# Editing an antibody against a bacterial AbiEii/AbiGii toxin family protein

An arginine on a target helix, met by acidic side chains from the antibody's heavy chain, is the most distinctive residue of this site. The target is a bacterial nucleotidyl transferase of the AbiEii/AbiGii toxin family, and the binder is an antibody Fv. All structures and binding effects described here come from computation, and none has been measured.

Target sequence: MNMKTLAEKIETIIKRNIATTRMRDFYDVYILYKLYEEKINIETLKEAIKNTSRKRNSQKDMDDYDEILEDIITDEYLRQNWENYLRDNPYVGDLLFDETINVLSEILNSIYK

Starting design: VH: EVKLHQSGAELVNPGASVKISCKAPGYDLLELAVEWVKQRPGHGLEWIGEIYPLLGVSNYNEKFKDKATFTADTSSNTAYMQLSSLTSDDSAVYYCAKDDVLYWGQGTTVTVSS VL: DIELTQSPSSMYASLGERVTITCKASQDVKESLNWFQQKPGKSPKTLIYHADELKDGVPSRFSGSGSGQDYSLIISSLEFEDMGIYYCLQNLVNPYTFGGGTKLELK

In silico complex, binder last:
């Protein structure tokens, strides 16, 4: 399990907030979480996220993840981008945008709360 | 640093098949997608497609769906691309790539004899 | 498919010169636009991702900008080691597509 990859995708989503454009990052975080679930080492992931956010100066953004995820999940433009992503990538199936946000919330709650 | 290592150059006859391997020692190559790219002089770079090995899902560029087949071996942490029914148009350098084509292998030259 | 048109197709520039290479997409790629350098006989090397983010280990003289359909790669002060071919890539929509390349040579 490469925690650096997972940490970088999570950090990128939070840092870019509603300006995020890569729906594939939402999919990849969801898939990694579902594949590994309880096997994800939260302490290792926490360290990786802290290292990435320090390097990229996104520590304040990461502290505000709750508000940022709420802004993302309610943004109509991002929801439309997700629908376009599903249309262009049929193998993703019927995965809901809300499900990807719920996974992000679960991970970050485990690290910060 | 991620270092992708591909199998060596191939000289093959028209109509044959070739299988190119891609490895990343010390890195879990198969966790997410592995991408494949073709480079031919005068035709630029073309994305062939990708495989998510742990999900068993492949996504092909329509142009290559009848030419390329992706597989992976989780026990050896290796991804493969097989090219079939080779013609001179298939002579090219082929790359594996990772992280949405942001990390590249060294390339594998395939030459189809005339 | 999204078509990427690079300009110029080739150019000569002097050491220390500011170089700008452009990439125009046939539709909005929403800043999922990346830049690579490829030297003769070598594999591509990523310089910029997400339109303007510098990949770790890439010299700070490289930068990217743009949004929507119009993107640029900028080399603030050209160095000898910067010779090669530069490509843009959109990785937003399958199939991912590349620009035709820009060959950069020293005067």
């Amino acid at each position: 399990m490469n925690m650096k990859t997972l940490a970088e995708k999570i950090e990128t989503i939070i840092k870019r907030n509603i300006a995020t454009t890569r729906m594939r990052d939402f999919y990849d975080v969801y898939i990694l979480y579902k594949l590994y679930e309880e096997k994800i080492n939260i302490e290792t992931l926490k360290e990786a996220i802290k290292n990435t956010s320090r390097k990229r100066n996104s520590q304040k953004d990461m502290d505000d993840y709750d508000e940022i995820l709420e802004d993302i999940i309610t943004d109509e433009y991002l929801r439309q981008n997700w629908e376009n992503y599903l249309r262009d990538n049929p193998y993703v199936g019927d995965l809901l945008f809300d499900e990807t946000i719920n996974v992000l919330s679960e991970i970050l709650n485990s690290i910060y709360k | 640093e991620v270092k992708l290592h591909q199998s060596g150059a191939e000289l093959v006859n028209p109509g044959a098949s070739v299988k190119i391997s891609c490895k990343a020692p010390g890195y879990d190559l198969l966790e997410l997608a592995v991408e494949w790219v073709k480079q031919r002089p005068g035709h630029g770079l073309e994305w062939i497609g990708e495989i998510y090995p742990l999900l068993g899902v492949s996504n092909y560029n329509e142009k290559f769906k009848d030419k390329a087949t992706f597989t992976a071996d989780t026990s050896s942490n290796t991804a493969y691309m097989q090219l079939s029914s080779l013609t001179s148009d298939d002579s090219a350098v082929y790359y594996c790539a990772k992280d949405d084509v942001l990390y590249w292998g060294q390339g594998t030259t395939v030459t189809v004899s005339s | 498919d999204i078509e990427l048109t690079q300009s110029p197709s080739s150019m000569y520039a002097s050491l220390g010169e500011r170089v700008t290479i452009t990439c125009k997409a046939s539709q909005d790629v929403k800043e999922s636009l990346n830049w690579f350098q490829q030297k003769p006989g070598k594999s591509p090397k990523t310089l910029i991702y997400h339109a303007d983010e510098l990949k770790d280990g890439v010299p700070s003289r490289f930068s990217g900008s743009g949004s929507g359909q119009d993107y640029s790669l900028i080399i603030s002060s050209l160095e000898f080691e910067d010779m090669g071919i530069y490509y843009c890539l959109q990785n937003l929509v399958n199939p991912y597509t590349f620009g035709g390349g820009t060959k950069l040579e020293l005067k």

Numbering runs sequentially along each chain and does not follow an antibody numbering scheme. The arginine is target R24, which forms salt bridges with heavy-chain E35, E50 and D100. Light-chain loops meet target T21 and R22, while heavy-chain CDR-H1 and CDR-H2 lie against a helical surface that includes target Y27, I31, L32, L35 and Y36. Each design is made from the current lead and compared with it, beginning with the starting sequence.

## 1. Light-chain N94L

Light-chain N94L, in CDR-L3, scores above the starting design. The asparagine only grazes target N89, and the leucine makes similarly faint contact with target R24 and N89. Elsewhere, light-chain Y49 comes to rest against target R56, while heavy-chain Y52 and D100 give up some packing. These contacts do not clearly explain the gain. The edit is kept, and this design becomes the current lead.

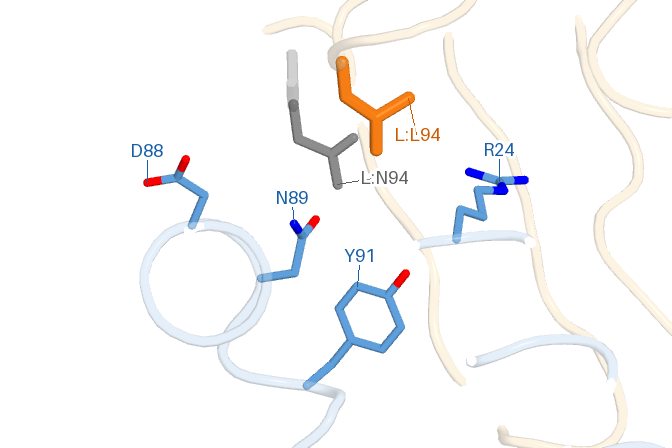
Light-chain N94L is shown near target R24, D88, N89 and Y91, with the old side chain in gray, the new one in orange and target residues in blue. The close-ups each come from a single predicted structure, whose polar contacts are dashed; a bond that most other predictions lack is treated as absent in the text.

## 2. Light-chain S32W

With light-chain S32W, in CDR-L1, predicted binding is essentially unchanged. The serine has little contact with target R22, whereas the tryptophan packs against target T12 and R22 and hydrogen-bonds to the backbone of target T20. Losses elsewhere, including the hydrogen bond from heavy-chain E31 to the target N2 backbone, may offset these additions. A larger footprint need not make a better design, and the serine stays.

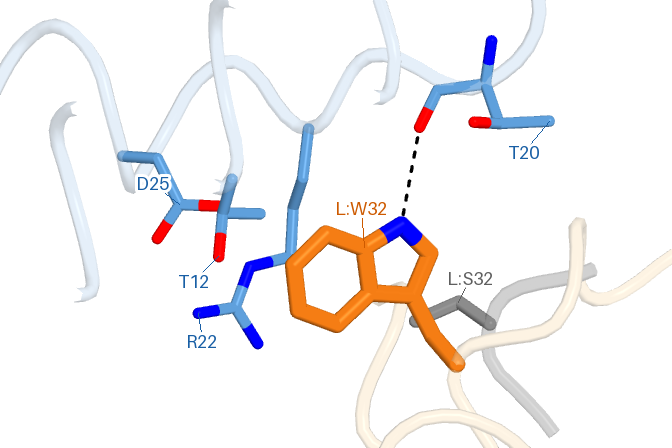
Light-chain S32W is shown with target T12, T20, R22 and D25.

## 3. Light-chain K30I

Light-chain K30I, also in CDR-L1, is computed to be unfavorable. Both residues lie against target T21 and hydrogen-bond to it through their own backbone. Only the lysine, with its long chain and terminal amine, also hydrogen-bonds to target Y77. Losing that polar reach probably accounts for the decline, so the current lead keeps its lysine.

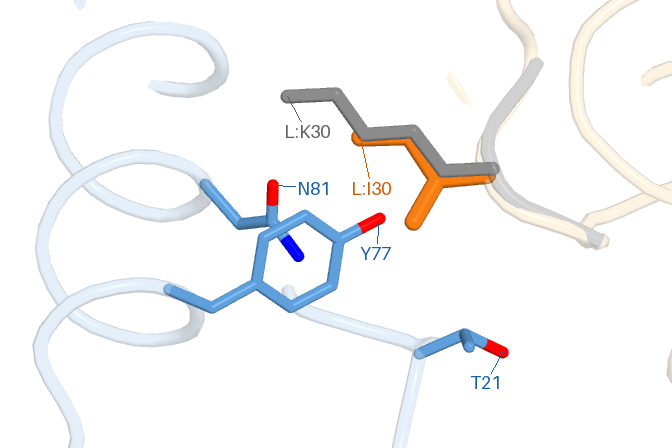
Light-chain K30I is shown with target T21, Y77 and N81, with the old binder laid onto the new pose.

## 4. Light-chain N91R

Light-chain N91R, in CDR-L3, scores far below the current lead. The asparagine forms a backbone hydrogen bond with target R22. The arginine loses this bond and brings a positive charge close to target R22 and R24. Repulsion in an already basic spot is the likely cause, and the edit is dropped.

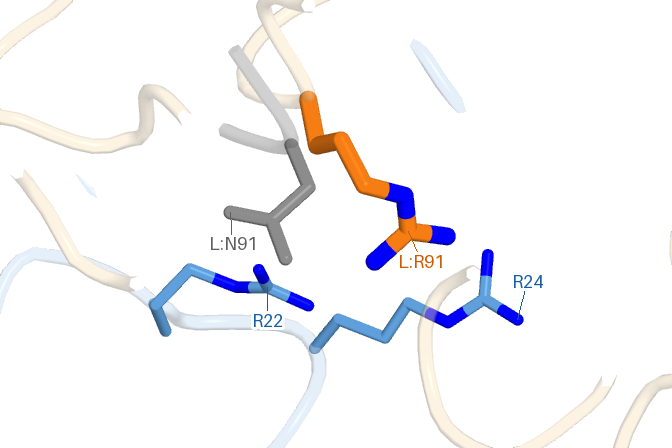
Light-chain N91R is shown beside target R22 and R24.

## 5. Heavy-chain E31G

Predicted binding is improved by heavy-chain E31G, in CDR-H1. The glutamate hydrogen-bonds to the backbone of target M1 and N2 and packs against those residues and target L32 and Y36. Glycine makes only light contact with target L32 and Y36.

The neighbors, however, pick up contacts: heavy-chain D28 hydrogen-bonds to target Y36, heavy-chain L55 trades packing on target Y27 for target L35, and heavy-chain D99 meets target T5. Removing a long, charged side chain may let the loop settle better against this partly nonpolar surface. The glycine joins light-chain L94 in the current lead.

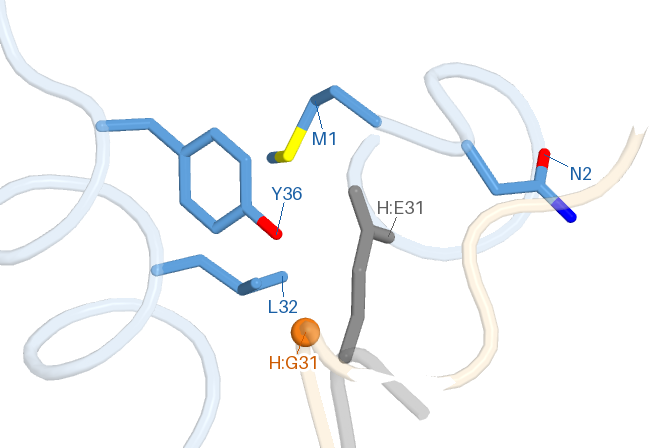
Heavy-chain E31G is shown with target M1, N2, L32 and Y36.

## 6. Light-chain Y96L

Light-chain Y96L, in CDR-L3, reduces predicted binding. The tyrosine hydrogen-bonds to target R24, while the shorter leucine has no hydroxyl and finds no stable contact with the target. The backbone hydrogen bond from light-chain K30 to target T21 also disappears. The tyrosine appears to be a useful polar partner for the arginine, and it is retained.

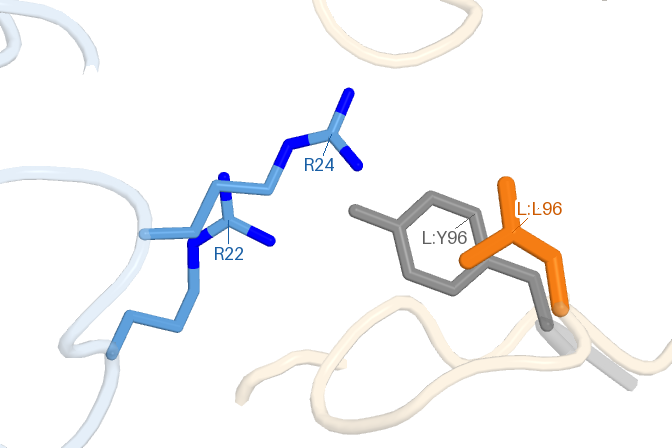
Light-chain Y96L is shown with target R22 and R24.

## 7. Heavy-chain A33P

The design carrying heavy-chain A33P, in CDR-H1, scores below the current lead. Alanine and proline both merely brush target R24, so the direct contact explains little. Nearby, heavy-chain Y52 loses its hydrogen bond to that arginine. Proline restricts the backbone and lacks an amide hydrogen, which may disturb the residues around it. The alanine remains.

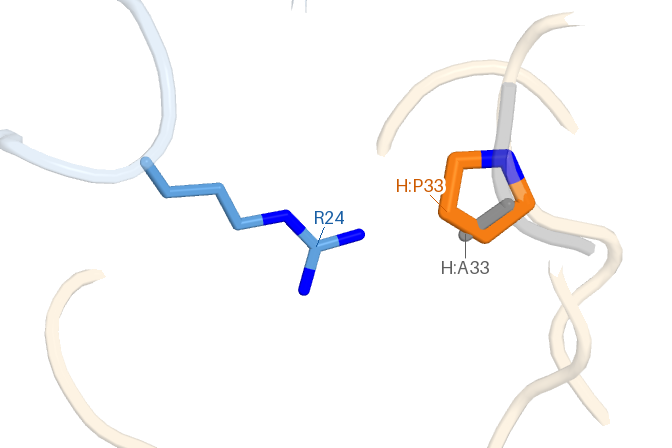
Heavy-chain A33P is shown next to target R24.

## 8. Heavy-chain L32R

Heavy-chain L32R, in CDR-H1, is computed to be strongly unfavorable. The leucine nestles against target K9, D28 and L32. With arginine the complex cannot be modelled reliably, so there are no new contacts to interpret. A long, charged side chain plausibly fits poorly in the space the leucine fills, even with an aspartate of the target nearby. The edit is discarded.

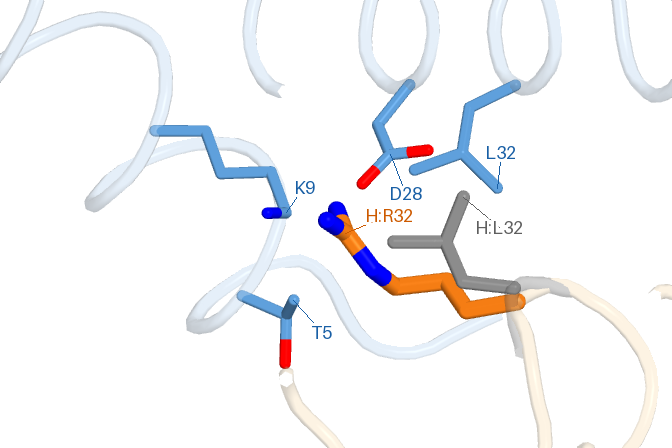
Heavy-chain L32R is shown with target T5, K9, D28 and L32, with the variant laid onto the earlier design's pose.

## 9. Heavy-chain L54I

Predicted binding is reduced by heavy-chain L54I, in CDR-H2. Leucine lies against both target L35 and Y36, but isoleucine keeps only the tyrosine contact. Heavy-chain D28 also loses its hydrogen bond to target Y36. The isomers are similarly hydrophobic, so shape is the likely issue: isoleucine branches closer to the backbone and seems to cover this patch less well. The current lead stands.

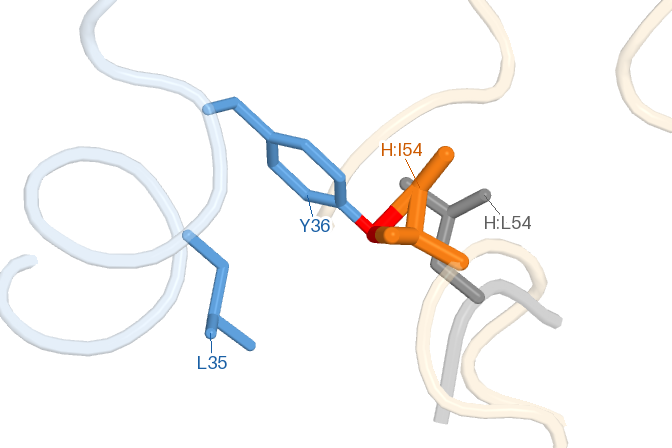
Heavy-chain L54I is shown against target L35 and Y36.

## 10. Heavy-chain Y52N

Heavy-chain Y52N, in CDR-H2, greatly reduces predicted binding. The tyrosine uses its ring to pack against target Y27 and Y91, and it also hydrogen-bonds to target R24 and D28. Asparagine replaces all of this with a hydrogen bond to target Y27. A small amide evidently cannot supply both aromatic surface and polar reach, so the tyrosine is kept.

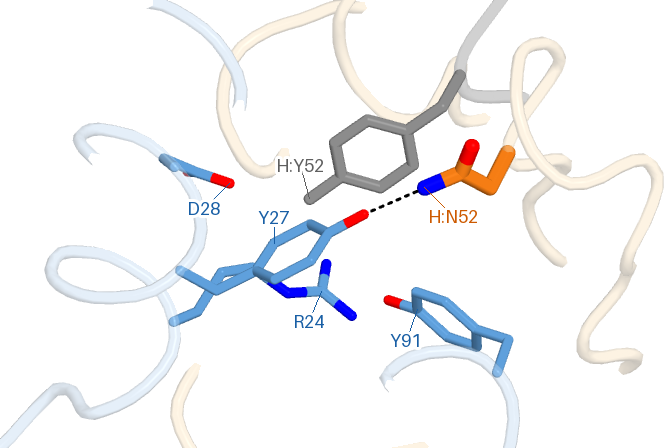
Heavy-chain Y52N is shown among target R24, Y27, D28 and Y91.

## 11. Heavy-chain L32A

Heavy-chain L32A scores well below the current lead, a large drop. Where leucine packs against target K9, D28 and L32, alanine only skims target L32. Heavy-chain Y27 and D28 also lose their hydrogen bonds to the target's N-terminus. Being nonpolar seems insufficient here without the volume to fill the space. The edit is not carried forward.

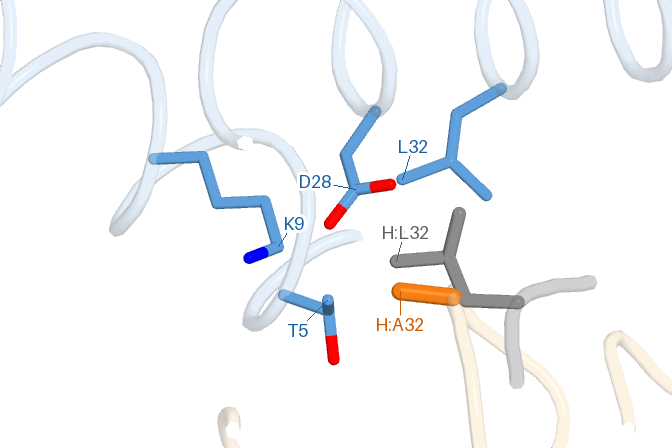
Heavy-chain L32A is shown with target T5, K9, D28 and L32.

## 12. Heavy-chain G31K

Heavy-chain G31K is computed to be unfavorable. Lysine packs against target L35 and Y36, making more direct contact than glycine does, and light-chain S32 and N91 gain hydrogen bonds to target R22. Yet heavy-chain Y27 loses its hydrogen bond to target N2, and heavy-chain D28 loses those to target M1 and Y36. Glycine now scores above long side chains of either charge, which suggests that leaving room for the neighbors matters most. It stays in the current lead.

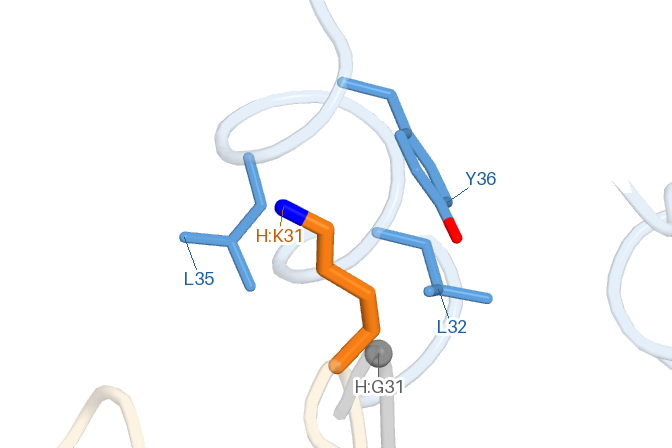
Heavy-chain G31K is shown with target L32, L35 and Y36.

## 13. Heavy-chain E50R

With heavy-chain E50R, in CDR-H2, predicted binding is sharply reduced. The glutamate's salt bridge with target R24 gives way to a close approach of like charges. The new arginine does hydrogen-bond to target N89 and Y91, but this apparently falls far short of paying for the charge reversal. The glutamate is retained.

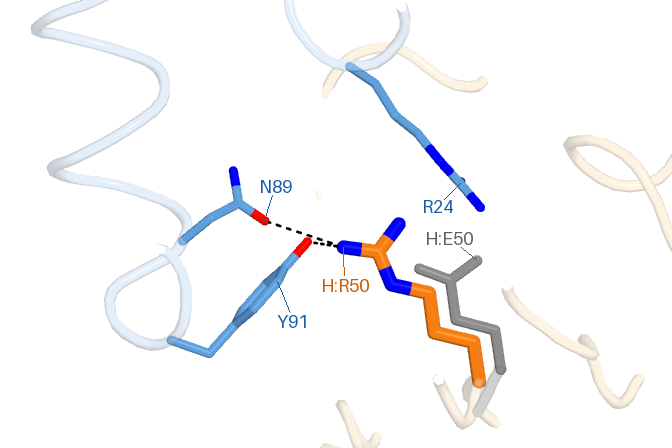
Heavy-chain E50R is shown with target R24, N89 and Y91.

## 14. Heavy-chain L32Y

The design with heavy-chain L32Y scores far below the current lead. The tyrosine abandons leucine's contacts with target K9, D28 and L32, instead lying against target T5 and hydrogen-bonding to target T5 and E8. The antibody shifts on the target, and heavy-chain Y27 loses its hold on target N2. The ring is probably too bulky for the original space, and the edit is set aside.

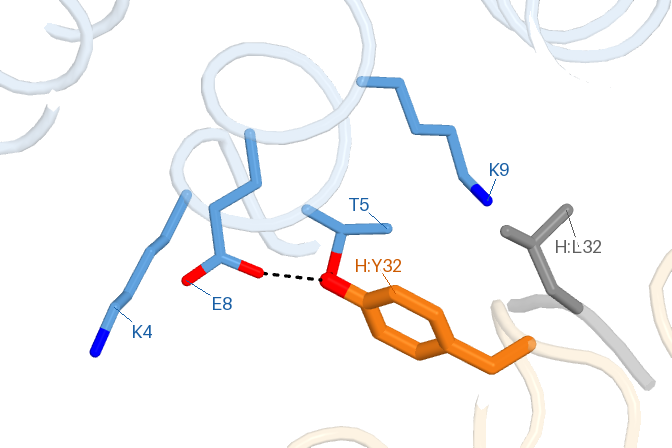
Heavy-chain L32Y is shown with target K4, T5, E8 and K9, with the old binder laid onto the new pose.

## 15. Heavy-chain L32D

Heavy-chain L32D is computed to be highly unfavorable. Aspartate loses the packing against target K9, D28 and L32 and places its negative charge near target D28. Taken with arginine, alanine and tyrosine, the result suggests that this position needs a medium-sized, nonpolar side chain. The current lead keeps leucine.

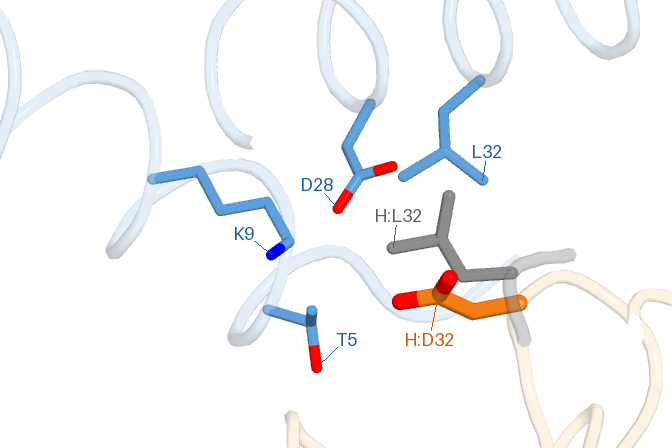
Heavy-chain L32D is shown with target T5, K9, D28 and L32.

## 16. Heavy-chain L54E

Predicted binding is reduced with heavy-chain L54E. Glutamate still touches target L35, but it exchanges leucine's packing against target Y36 for a hydrogen bond. Heavy-chain Y27 and D28 lose contacts with the target's N-terminus as well. Like isoleucine, glutamate packs against only part of the patch, suggesting that nonpolar contact across all of it is preferred. The edit is dropped.

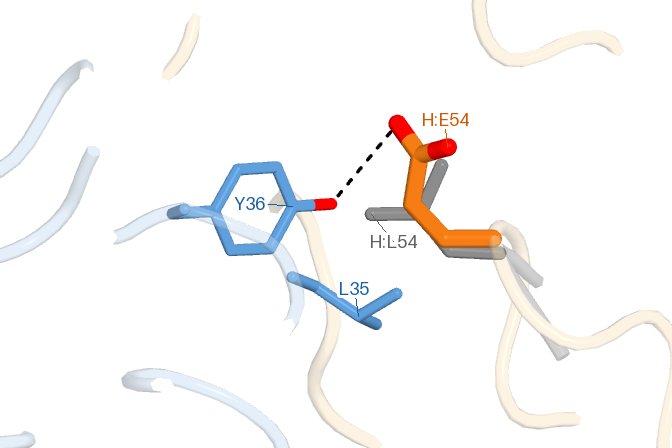
Heavy-chain L54E is shown against target L35 and Y36.

## 17. Light-chain Y49S

Light-chain Y49S, in the framework just before CDR-L2, scores above the current lead. The tyrosine packs against target R56 and hydrogen-bonds to it, whereas serine makes no lasting target contact. In exchange, light-chain S32 hydrogen-bonds to target R22, light-chain H50 packs against the same arginine, and light-chain E53 forms a salt bridge with target R16. Removing the ring may allow these neighbors to approach the target more closely. The edit is kept.

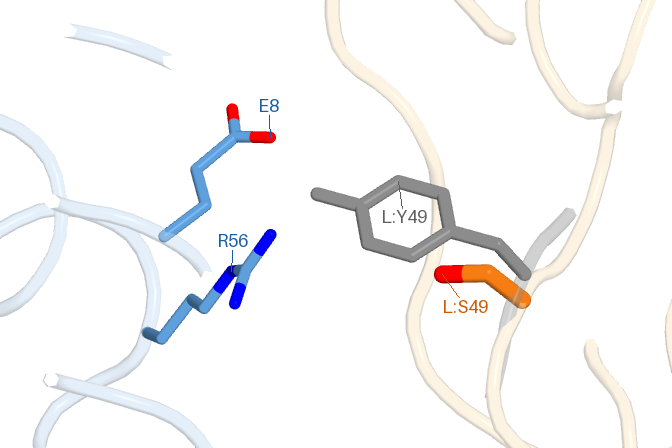
Light-chain Y49S is shown with target E8 and R56.

## What the target wants from a binder

The best design combines heavy-chain E31G with light-chain Y49S/N94L. It scores far above the starting design, and its interface is predicted with confidence.

Final design: VH: EVKLHQSGAELVNPGASVKISCKAPGYDLLGLAVEWVKQRPGHGLEWIGEIYPLLGVSNYNEKFKDKATFTADTSSNTAYMQLSSLTSDDSAVYYCAKDDVLYWGQGTTVTVSS VL: DIELTQSPSSMYASLGERVTITCKASQDVKESLNWFQQKPGKSPKTLISHADELKDGVPSRFSGSGSGQDYSLIISSLEFEDMGIYYCLQNLVLPYTFGGGTKLELK

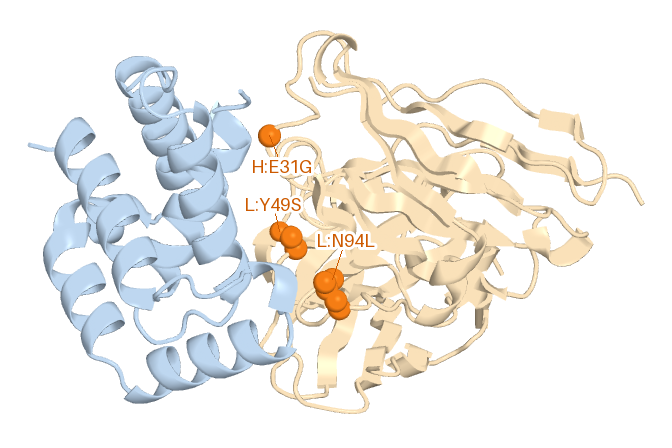
The final complex is shown with the target in pale blue, the binder in pale orange and the side chains that differ from the start as orange spheres.

Around target R22 and R24, the predictions favor acidic and neutral polar partners. Heavy-chain E50 supplies a salt bridge, as do the untested heavy-chain E35 and D100, while light-chain N91 and Y96 supply hydrogen bonds. At the neighboring target T21 and Y77, the long, polar light-chain K30 is preferred to isoleucine.

On the helical surface, the predictions favor closely matched shapes: leucine at heavy-chain 32 against target K9, D28 and L32, leucine at heavy-chain 54 across target L35 and Y36, and tyrosine at heavy-chain 52 for both aromatic packing and hydrogen bonding. Small residues are favored at heavy-chain 31 and light-chain 49, apparently because they let neighbors engage. Leucine is favored at light-chain 94, for reasons that remain unclear.

The predictions argue against positive charge beside target R22 and R24, proline at heavy-chain 33, and a charged, much smaller or much larger residue at heavy-chain 32. They also argue against adding bulk merely to gain contacts, since the neighboring residues may lose theirs.